Client: The target is ribosomal protein L7Ae from Pseudobutyrivibrio: MAVDKGLNMISMAMKAGRLVSGEFACEQAIKDGVGELCIVATDASDNTKKSFSNSCEFYDVKYVEYGTKESLGHAIGKEYRASIVVCDENLSLSILDKILK

The starting nanobody, numbered sequentially, is: QVQLVESGGGLVQAGGSLRLSCAASRRLSNNWDVAWFRQAPGKEREFVAKIIFVLDYTTYGDSVKGRFTISRDNAEYLVYLQMDSLKPEDTAVYYCAAVLTVSNSLEAESFRYWGQGTQVTVSS

In silico complex, binder last:
């Protein structure tokens, strides 16, 4: 069975208490400077993608589009999630390594 | 908003070298990706090289691999493309592109900011 290493690392970040999800919490983490990596599902709405990418550019937070609302939600123990923010630098680098390489 | 300006293009004989620079109007933190594309007359725009700053990870198009090197300066305003062993087939307008956003896509559509381009002409 193929294992999505990016989603596994996201699950680990949730278990470590280093991840927030939901639009309001994600926007706050981006604005407060505690967010290190914003992940938006590839099937999120165009408005959601535009809002988070613009916020991330303004506040200098790394932004990626990855997974689906279903797969992101499942990785963190939810049914669906359009966005998550990882709040730990080392975990963020590990996730990026799996997603971008 | 980011403005990108390419420089360093020109005329060079086959086998020669050129170094292109891409200057950004603001500092490009480690959260940015930068790429070079090129377009020869009558051809589609072609991916040349990309650097993912946060991972210090570089990717090259097959036609330039081993001959071209993408890098950036420590001040984070400049990205370079070192082009060695140039061939007439490398003749094109070279464009710098940048995006905060990311996938591992190499498609031009994934990049948000673009320079105006600099002409590179490689003569026989």
């Amino acid at each position: 069975m193929a294992v999505d290493k990016g989603l596994n690392m996201i699950s680990m970040a949730m278990k470590a208490g280093r991840l927030v999800s939901g639009e309001f919490a994600c926007e706050q983490a981006i604005k407060d400077g505690v967010g290190e990596l914003c992940i938006v599902a590839t099937d999120a709405s165009d408005n959601t993608k535009k809002s988070f990418s613009n916020s991330c550019e303004f506040y200098d937070v790394k932004y990626v589009e990855y997974g689906t609302k279903e797969s992101l939600g499942h990785a963190i123990g939810k049914e669906y999630r359009a966005s998550i923010v990882v709040c730990d630098e080392n975990l963020s680098l590990s996730i990026l390594d799996k997603i971008l390489k | 908003q980011v403005q990108l300006v390419e420089s360093g293009g020109g005329l060079v004989q086959a086998g020669g070298s050129l170094r292109l620079s891409c200057a950004a109007s603001r500092r490009l933190s480690n959260n940015w990706d930068v790429a070079w594309f090129r377009q020869a007359p009558g051809k589609e725009r072609e991916f040349v090289a990309k650097i993912i700053f946060v991972l210090d990870y570089t990717t090259y198009g097959d036609s330039v691999k081993g001959r071209f090197t993408i890098s950036r300066d420590n001040a984070e305003y400049l990205v370079y493309l070192q082009m060695d062993s140039l061939k007439p087939e490398d003749t094109a307008v070279y464009y710098c592109a940048a995006v905060l956003t990311v996938s591992n896509s190499l498609e031009a559509e994934s990049f948000r900011y673009w320079g105006q381009g600099t002409q590179v002409t490689v003569s026989s």

Consultant: All structures here are modelled, and their effects on binding are predicted rather than measured.

Client: The first round is W32Y, in the binder's CDR1, where Trp32 rests against target Glu57. Should it be avoided?

Consultant: Not necessarily; it's predicted to be neutral. Tyrosine's hydroxyl hydrogen-bonds to Glu57, perhaps an even trade for the larger ring's contact. The starting design remains the parent sequence, which changes only when a variant improves on it.

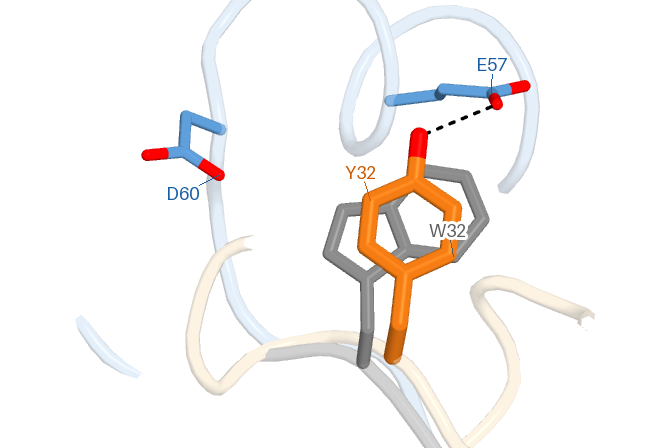
W32Y near target Glu57 and Asp60, with the old side chain gray, the new one orange and target residues blue. Only one of the repeated predictions is pictured each time, with dashes for its possible hydrogen bonds; the discussion ignores those that don't recur across predictions.

Client: In CDR2, Tyr57 leans on target Lys101. How would you classify Y57L?

Consultant: Affinity-enhancing, by prediction, so it joins the parent sequence. Leu57 has no lasting hold on the target, so the contacts don't explain the gain.

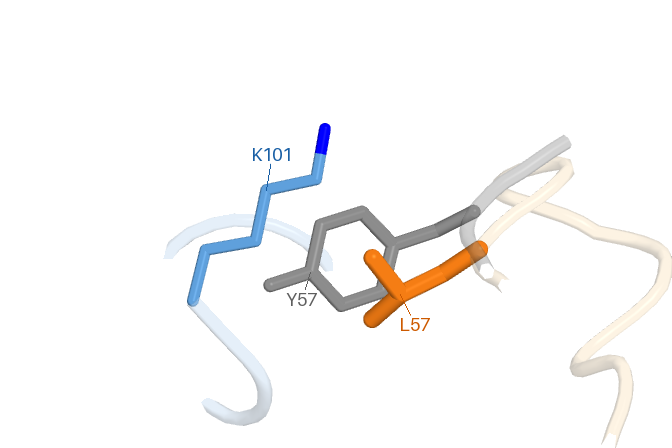
Y57L beside target Lys101.

Client: CDR3's Asn104 touches target Leu100 and hydrogen-bonds to its backbone. True or false: N104Q weakens binding.

Consultant: True, it's predicted to become much weaker. Glutamine keeps both contacts, leaving the cause unclear, though its extra methylene may make that bond awkward to form.

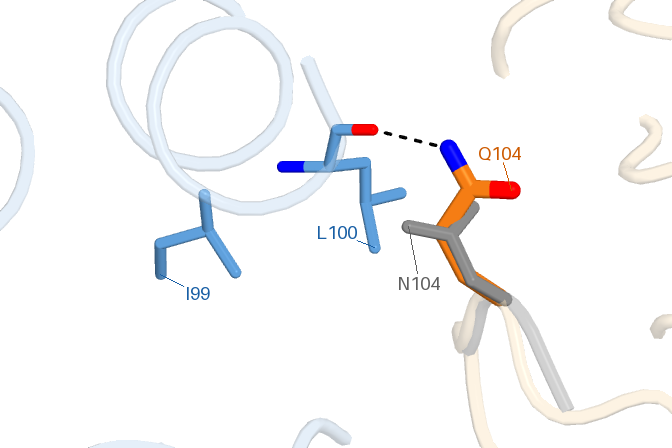
N104Q with target Ile99 and Leu100.

Client: Val54 in CDR2 sits against target Lys62 and Leu96. If V54I were made, would binding suffer?

Consultant: Yes, modelled binding would suffer. Isoleucine also reaches target Leu93, but binder Asn31 loses touch with target Val61. The added bulk may nudge the neighbouring loop out of place.

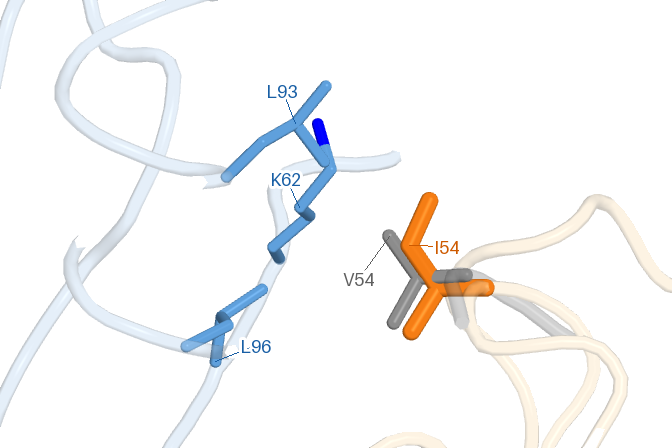
V54I among target Lys62, Leu93 and Leu96.

Client: CDR1's Asn31 hydrogen-bonds to the side chain and backbone of target Asp60, and touches Val61 and Lys62. Is N31D expected to enhance or reduce affinity?

Consultant: It's expected to reduce it sharply. Aspartate gains a salt bridge to Lys62, but cannot donate those hydrogen bonds and puts a negative charge beside Asp60. That probably outweighs the bridge.

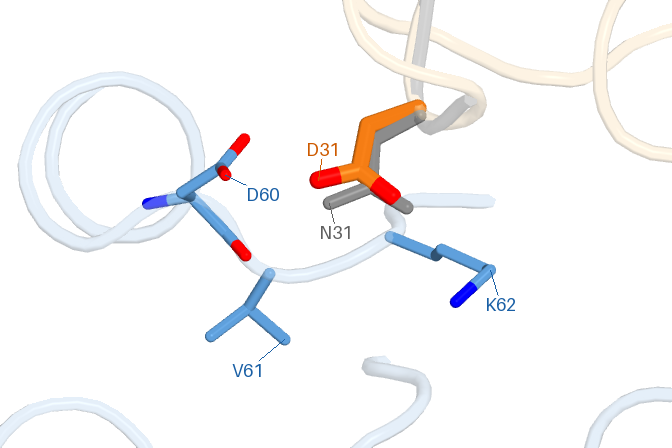
N31D facing target Asp60, Val61 and Lys62.

Client: Ser103 in CDR3 only grazes target Leu100. Following S103D, how does the binder compare with the parent sequence?

Consultant: It's predicted to bind far worse. Aspartate grazes the same residue, so contacts offer little explanation. An unpaired charge near a hydrophobic surface may be costly.

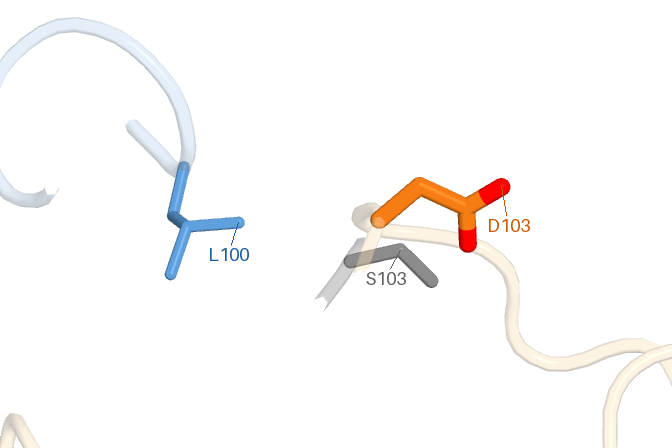
S103D near target Leu100.

Client: V54Y replaces the binder valine that meets target Lys62 and Leu96. Should it be avoided?

Consultant: Yes, predicted binding drops steeply. The ring lies against target Leu93 and Leu96 but gives up Lys62. Together with isoleucine, this suggests little room for anything larger than valine.

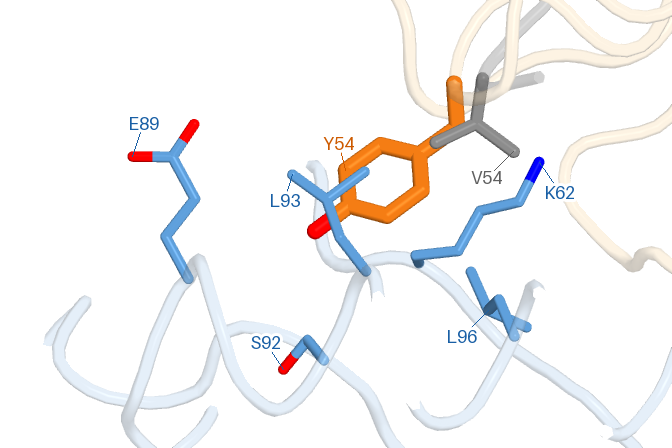
V54Y with target Lys62, Leu93 and Leu96.

Client: Binder Trp32 touches target Glu57, and CDR3's Thr101 touches target Tyr63. How would you classify W32F/T101A?

Consultant: Neutral in the predictions. Phe32 lets go of Glu57, Ala101 still meets Tyr63, and binder Val102 gains contact with target Leu96 and Leu100. Losses and gains may cancel.

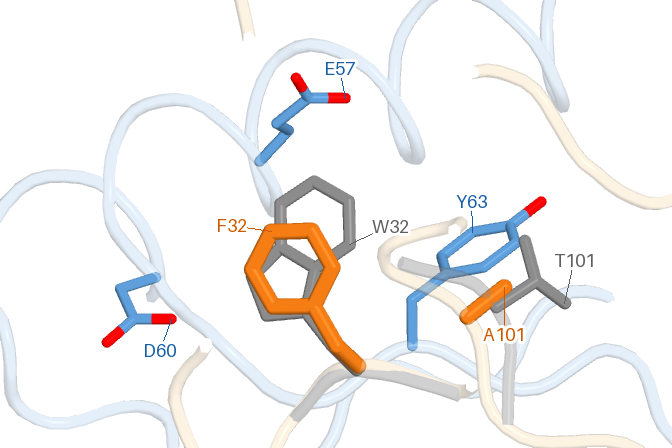
W32F/T101A with target Glu57, Asp60 and Tyr63.

Client: CDR3's Val102 makes a backbone-to-backbone hydrogen bond with Tyr63, on a target strand. True or false: V102L weakens binding.

Consultant: False, it's predicted to strengthen, and the mutation enters the parent sequence. Leucine keeps that bond and reaches target Lys62 and Leu96, probably filling hydrophobic space that valine leaves open. Binder Arg26, Asn31 and Leu100 also gain contacts.

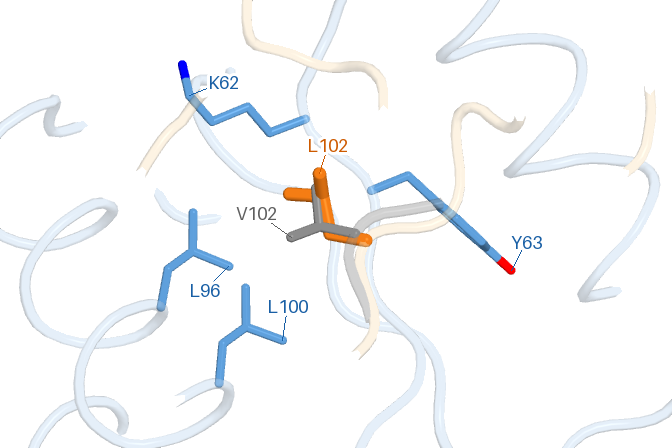
V102L among target Lys62, Tyr63, Leu96 and Leu100.

Client: With binder Leu102 now nestled against target Lys62 and Leu96, would binding suffer under L102F?

Consultant: Yes, computed binding would suffer. The ring adds target Val64 and Leu100, but binder Val54 loses target Leu96, and binder Leu100 loses target Tyr63. Phenylalanine seems to crowd its neighbours.

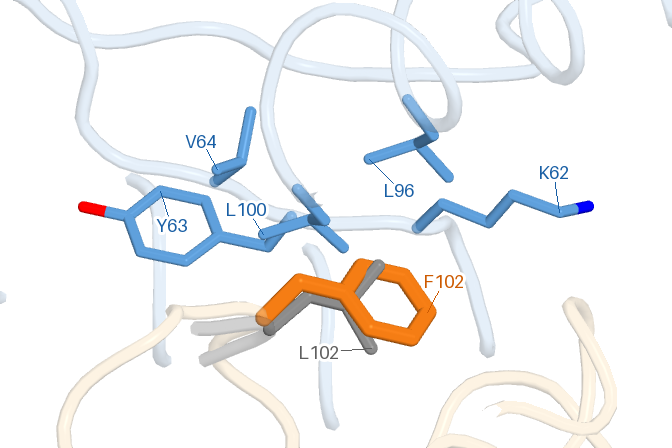
L102F amid target Lys62, Tyr63, Val64, Leu96 and Leu100.

Client: Ser29 in CDR1 hydrogen-bonds to target Asp60. Is S29Y expected to enhance or reduce affinity?

Consultant: It's expected to do neither. Tyrosine rests against Asp60 instead, while binder Asn31 loses hydrogen bonds to target Asp60 and Lys62. The ring's contact may compensate.

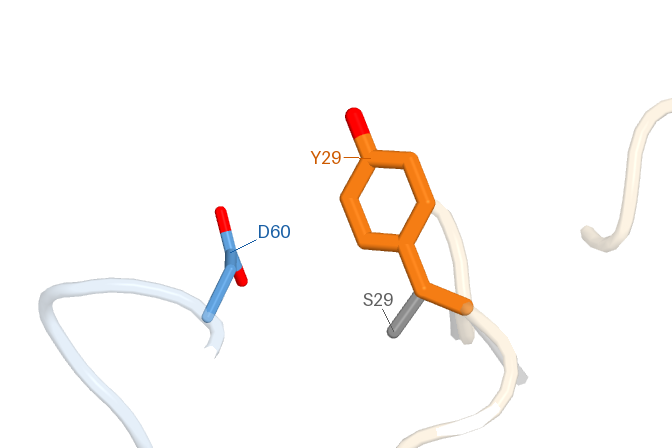
S29Y beside target Asp60.

Client: CDR2's Leu55 covers target Asp97, Leu100 and Lys101, while binder Leu102 meets target Lys62 and Leu96. Following L55K/L102Q, how does binding compare with the parent sequence?

Consultant: It's predicted to be far worse. Lys55 keeps only Asp97, through a salt bridge. Gln102 moves onto target Tyr63, and its backbone bond shifts to Glu65. Lost hydrophobic contact is a likely cause, though the two mutations can't be separated.

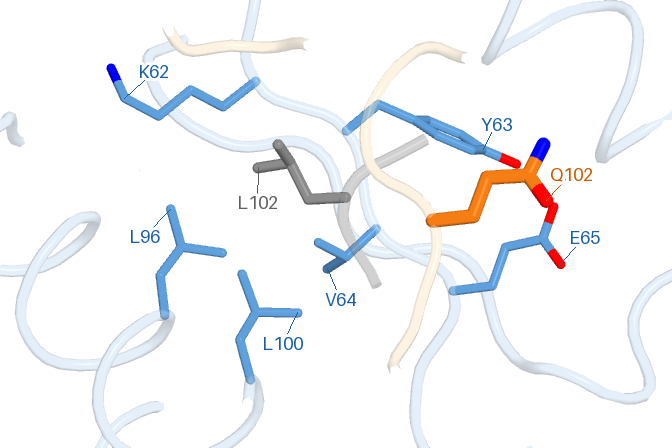
L102Q with target Lys62, Tyr63, Glu65 and Leu96.

Client: L102W/R112H changes that same CDR3 leucine along with Arg112, which hydrogen-bonds to target Asn54 and forms a salt bridge with Glu57. Should the pair be avoided?

Consultant: Yes, predicted binding falls heavily. Trp102 touches only target Val64 and loses its backbone bond, while the shorter, mostly uncharged His112 disengages. Either could be responsible.

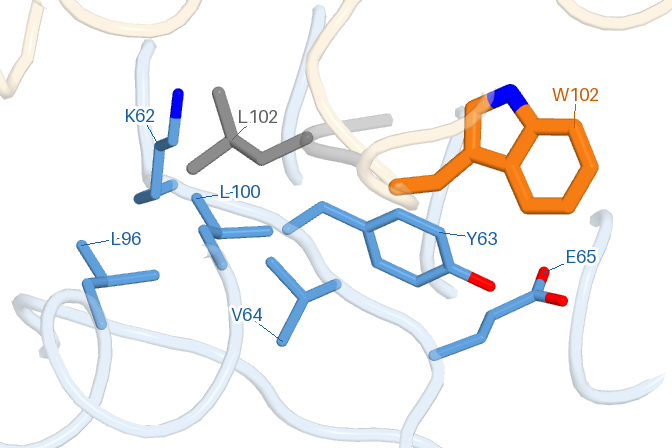
L102W with target Lys62, Tyr63, Val64 and Leu96.

Client: How would you classify L102M, again replacing the binder leucine against target Lys62 and Leu96?

Consultant: Affinity-reducing, as modelled. Methionine keeps the same contacts, though binder Asn31 loses its bond to Lys62. Leucine's branched, less flexible shape may simply fit better.

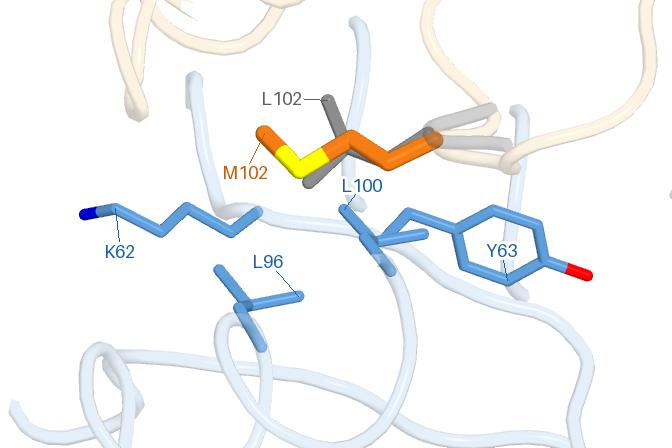
L102M among target Lys62, Tyr63, Leu96 and Leu100.

Client: CDR1's Arg26 hydrogen-bonds to the backbone of target Glu57, and binder Leu102 still sits by target Lys62 and Leu96. True or false: R26Y/L102R weakens binding.

Consultant: True, it's predicted to weaken. Tyr26 merely brushes Glu57. Arg102 leaves its hydrophobic site, hydrogen-bonding to target Ser53 and forming a salt bridge and backbone bond with Glu65. These polar gains apparently don't cover the pair's losses.

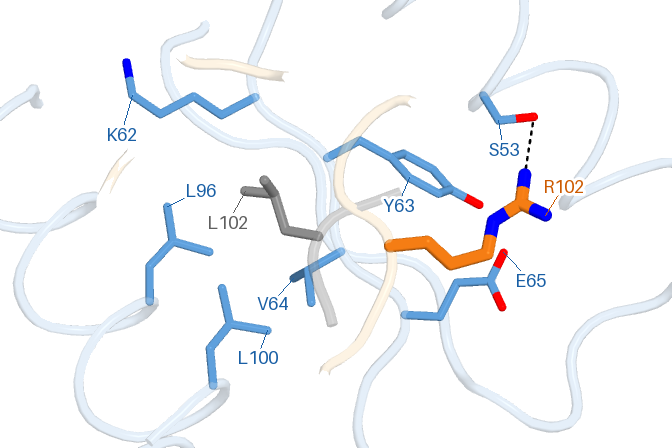
L102R with target Ser53, Lys62, Tyr63, Glu65 and Leu96.

Client: Binder Leu55 lies across target Asp97, Leu100 and Lys101. If L55T were made, would binding suffer?

Consultant: Yes, greatly, by prediction. Threonine hardly reaches target Leu100, and binder Asn104 shifts its backbone partners to target Ile99 and Lys101, as it does with L55K/L102Q. Leucine probably supplies hydrophobic cover that helps seat this end of the interface.

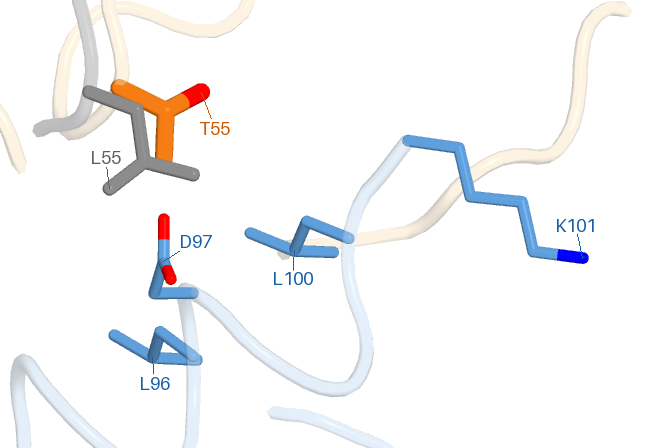
L55T near target Leu96, Asp97, Leu100 and Lys101.

Client: Binder Trp32 contacts target Glu57, and Thr101 contacts target Tyr63. Is W32Y/T101Q expected to enhance or reduce affinity?

Consultant: It's expected to enhance it, and both mutations join the parent sequence. Tyr32 both touches and hydrogen-bonds to Glu57, while the longer Gln101 spans target Tyr63 and Glu65. That may outweigh a few contacts lost elsewhere. W32Y alone is neutral in an earlier parent sequence, which hints at a role for glutamine without isolating it.

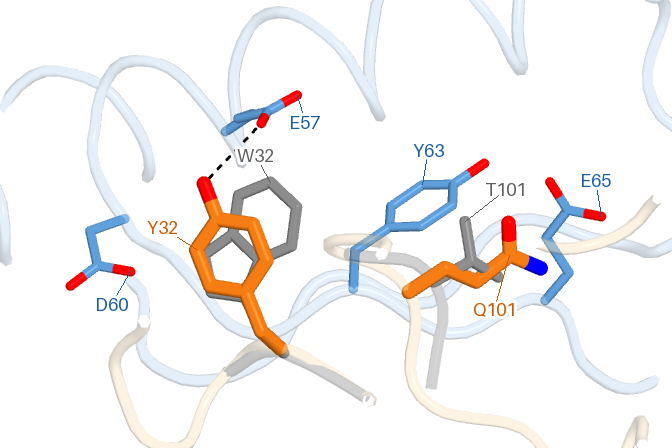
W32Y/T101Q with target Glu57, Asp60, Tyr63 and Glu65.

Client: Binder Leu57 skims target Leu100 and Lys101, and Leu102 meets target Lys62 and Leu96. Following L57V/L102F, how does binding compare with the parent sequence?

Consultant: It's predicted to be worse. Val57 stays clear of the target. Phe102 again adds target Val64 and Leu100, while binder Val54 loses target Lys62 and binder Arg27 loses its salt bridge to target Asp60. This echoes the crowding suspected with L102F alone, though valine may contribute.

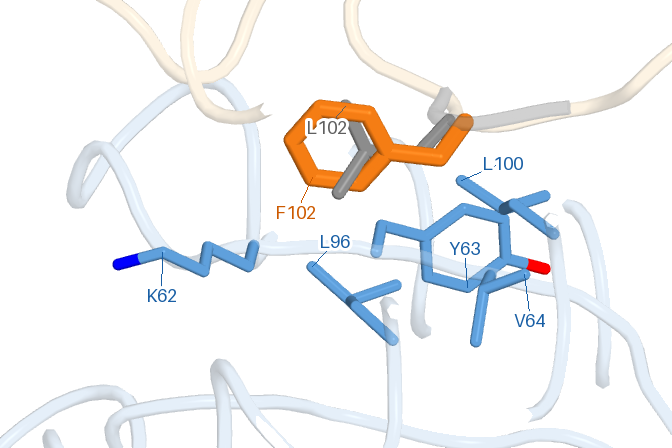
L102F amid target Lys62, Tyr63, Val64, Leu96 and Leu100.

Client: In CDR3, Leu106 makes no consistent contact, while Arg112 holds target Asn54 and Glu57. Should L106V/R112K be avoided?

Consultant: Not necessarily; the prediction is neutral, so the parent sequence stands. Val106 also stays away from the target. Lys112 loses Asn54 but keeps the Glu57 salt bridge, suggesting that the charge matters more than that hydrogen bond.

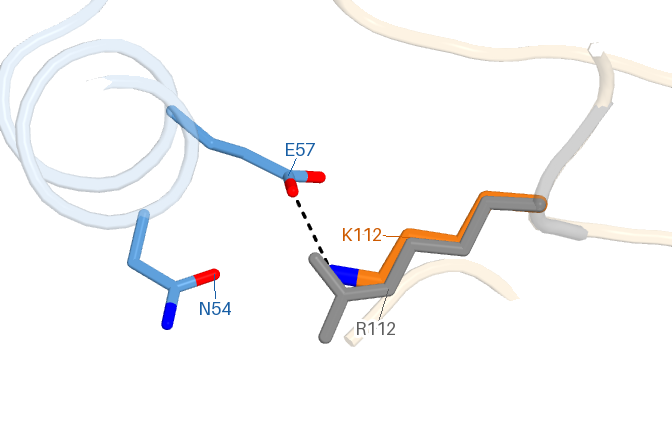
R112K with target Asn54 and Glu57.

Client: Which design is best overall?

Consultant: The one carrying W32Y/Y57L/T101Q/V102L, predicted to bind far better than the start, with a confidently modelled interface: QVQLVESGGGLVQAGGSLRLSCAASRRLSNNYDVAWFRQAPGKEREFVAKIIFVLDLTTYGDSVKGRFTISRDNAEYLVYLQMDSLKPEDTAVYYCAAVLQLSNSLEAESFRYWGQGTQVTVSS

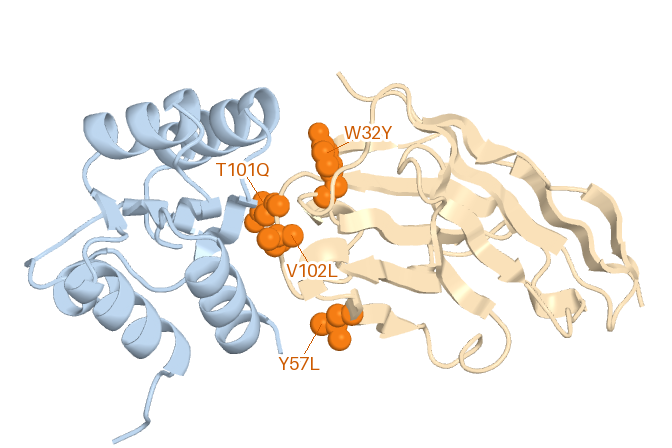
The final complex, with the target pale blue, the binder pale orange and the changed side chains as orange spheres.

Client: So what does this target want from a binder?

Consultant: The predictions favor closely fitted aliphatic side chains around target Lys62, Leu96 and Leu100. Binder position 102 does best with leucine, its backbone bonded to target Tyr63, alongside valine at 54 and leucine at 55. Asparagine at 104 holds the backbone of target Leu100, and leucine is preferred to tyrosine at 57 for reasons the contacts don't reveal.

At the acidic patch, they favor hydrogen-bond donors and positive charge: binder Asn31 for target Asp60, and arginine or lysine at 112 for target Glu57. Tyr32 paired with Gln101 helps, while position 29 tolerates serine or tyrosine.

They disfavor aspartate at binder positions 31 and 103, glutamine at 104, threonine at 55, extra bulk at 54, and phenylalanine or methionine at 102. Added contacts or new salt bridges don't reliably improve predicted binding, probably because they can disturb a fit that is already close.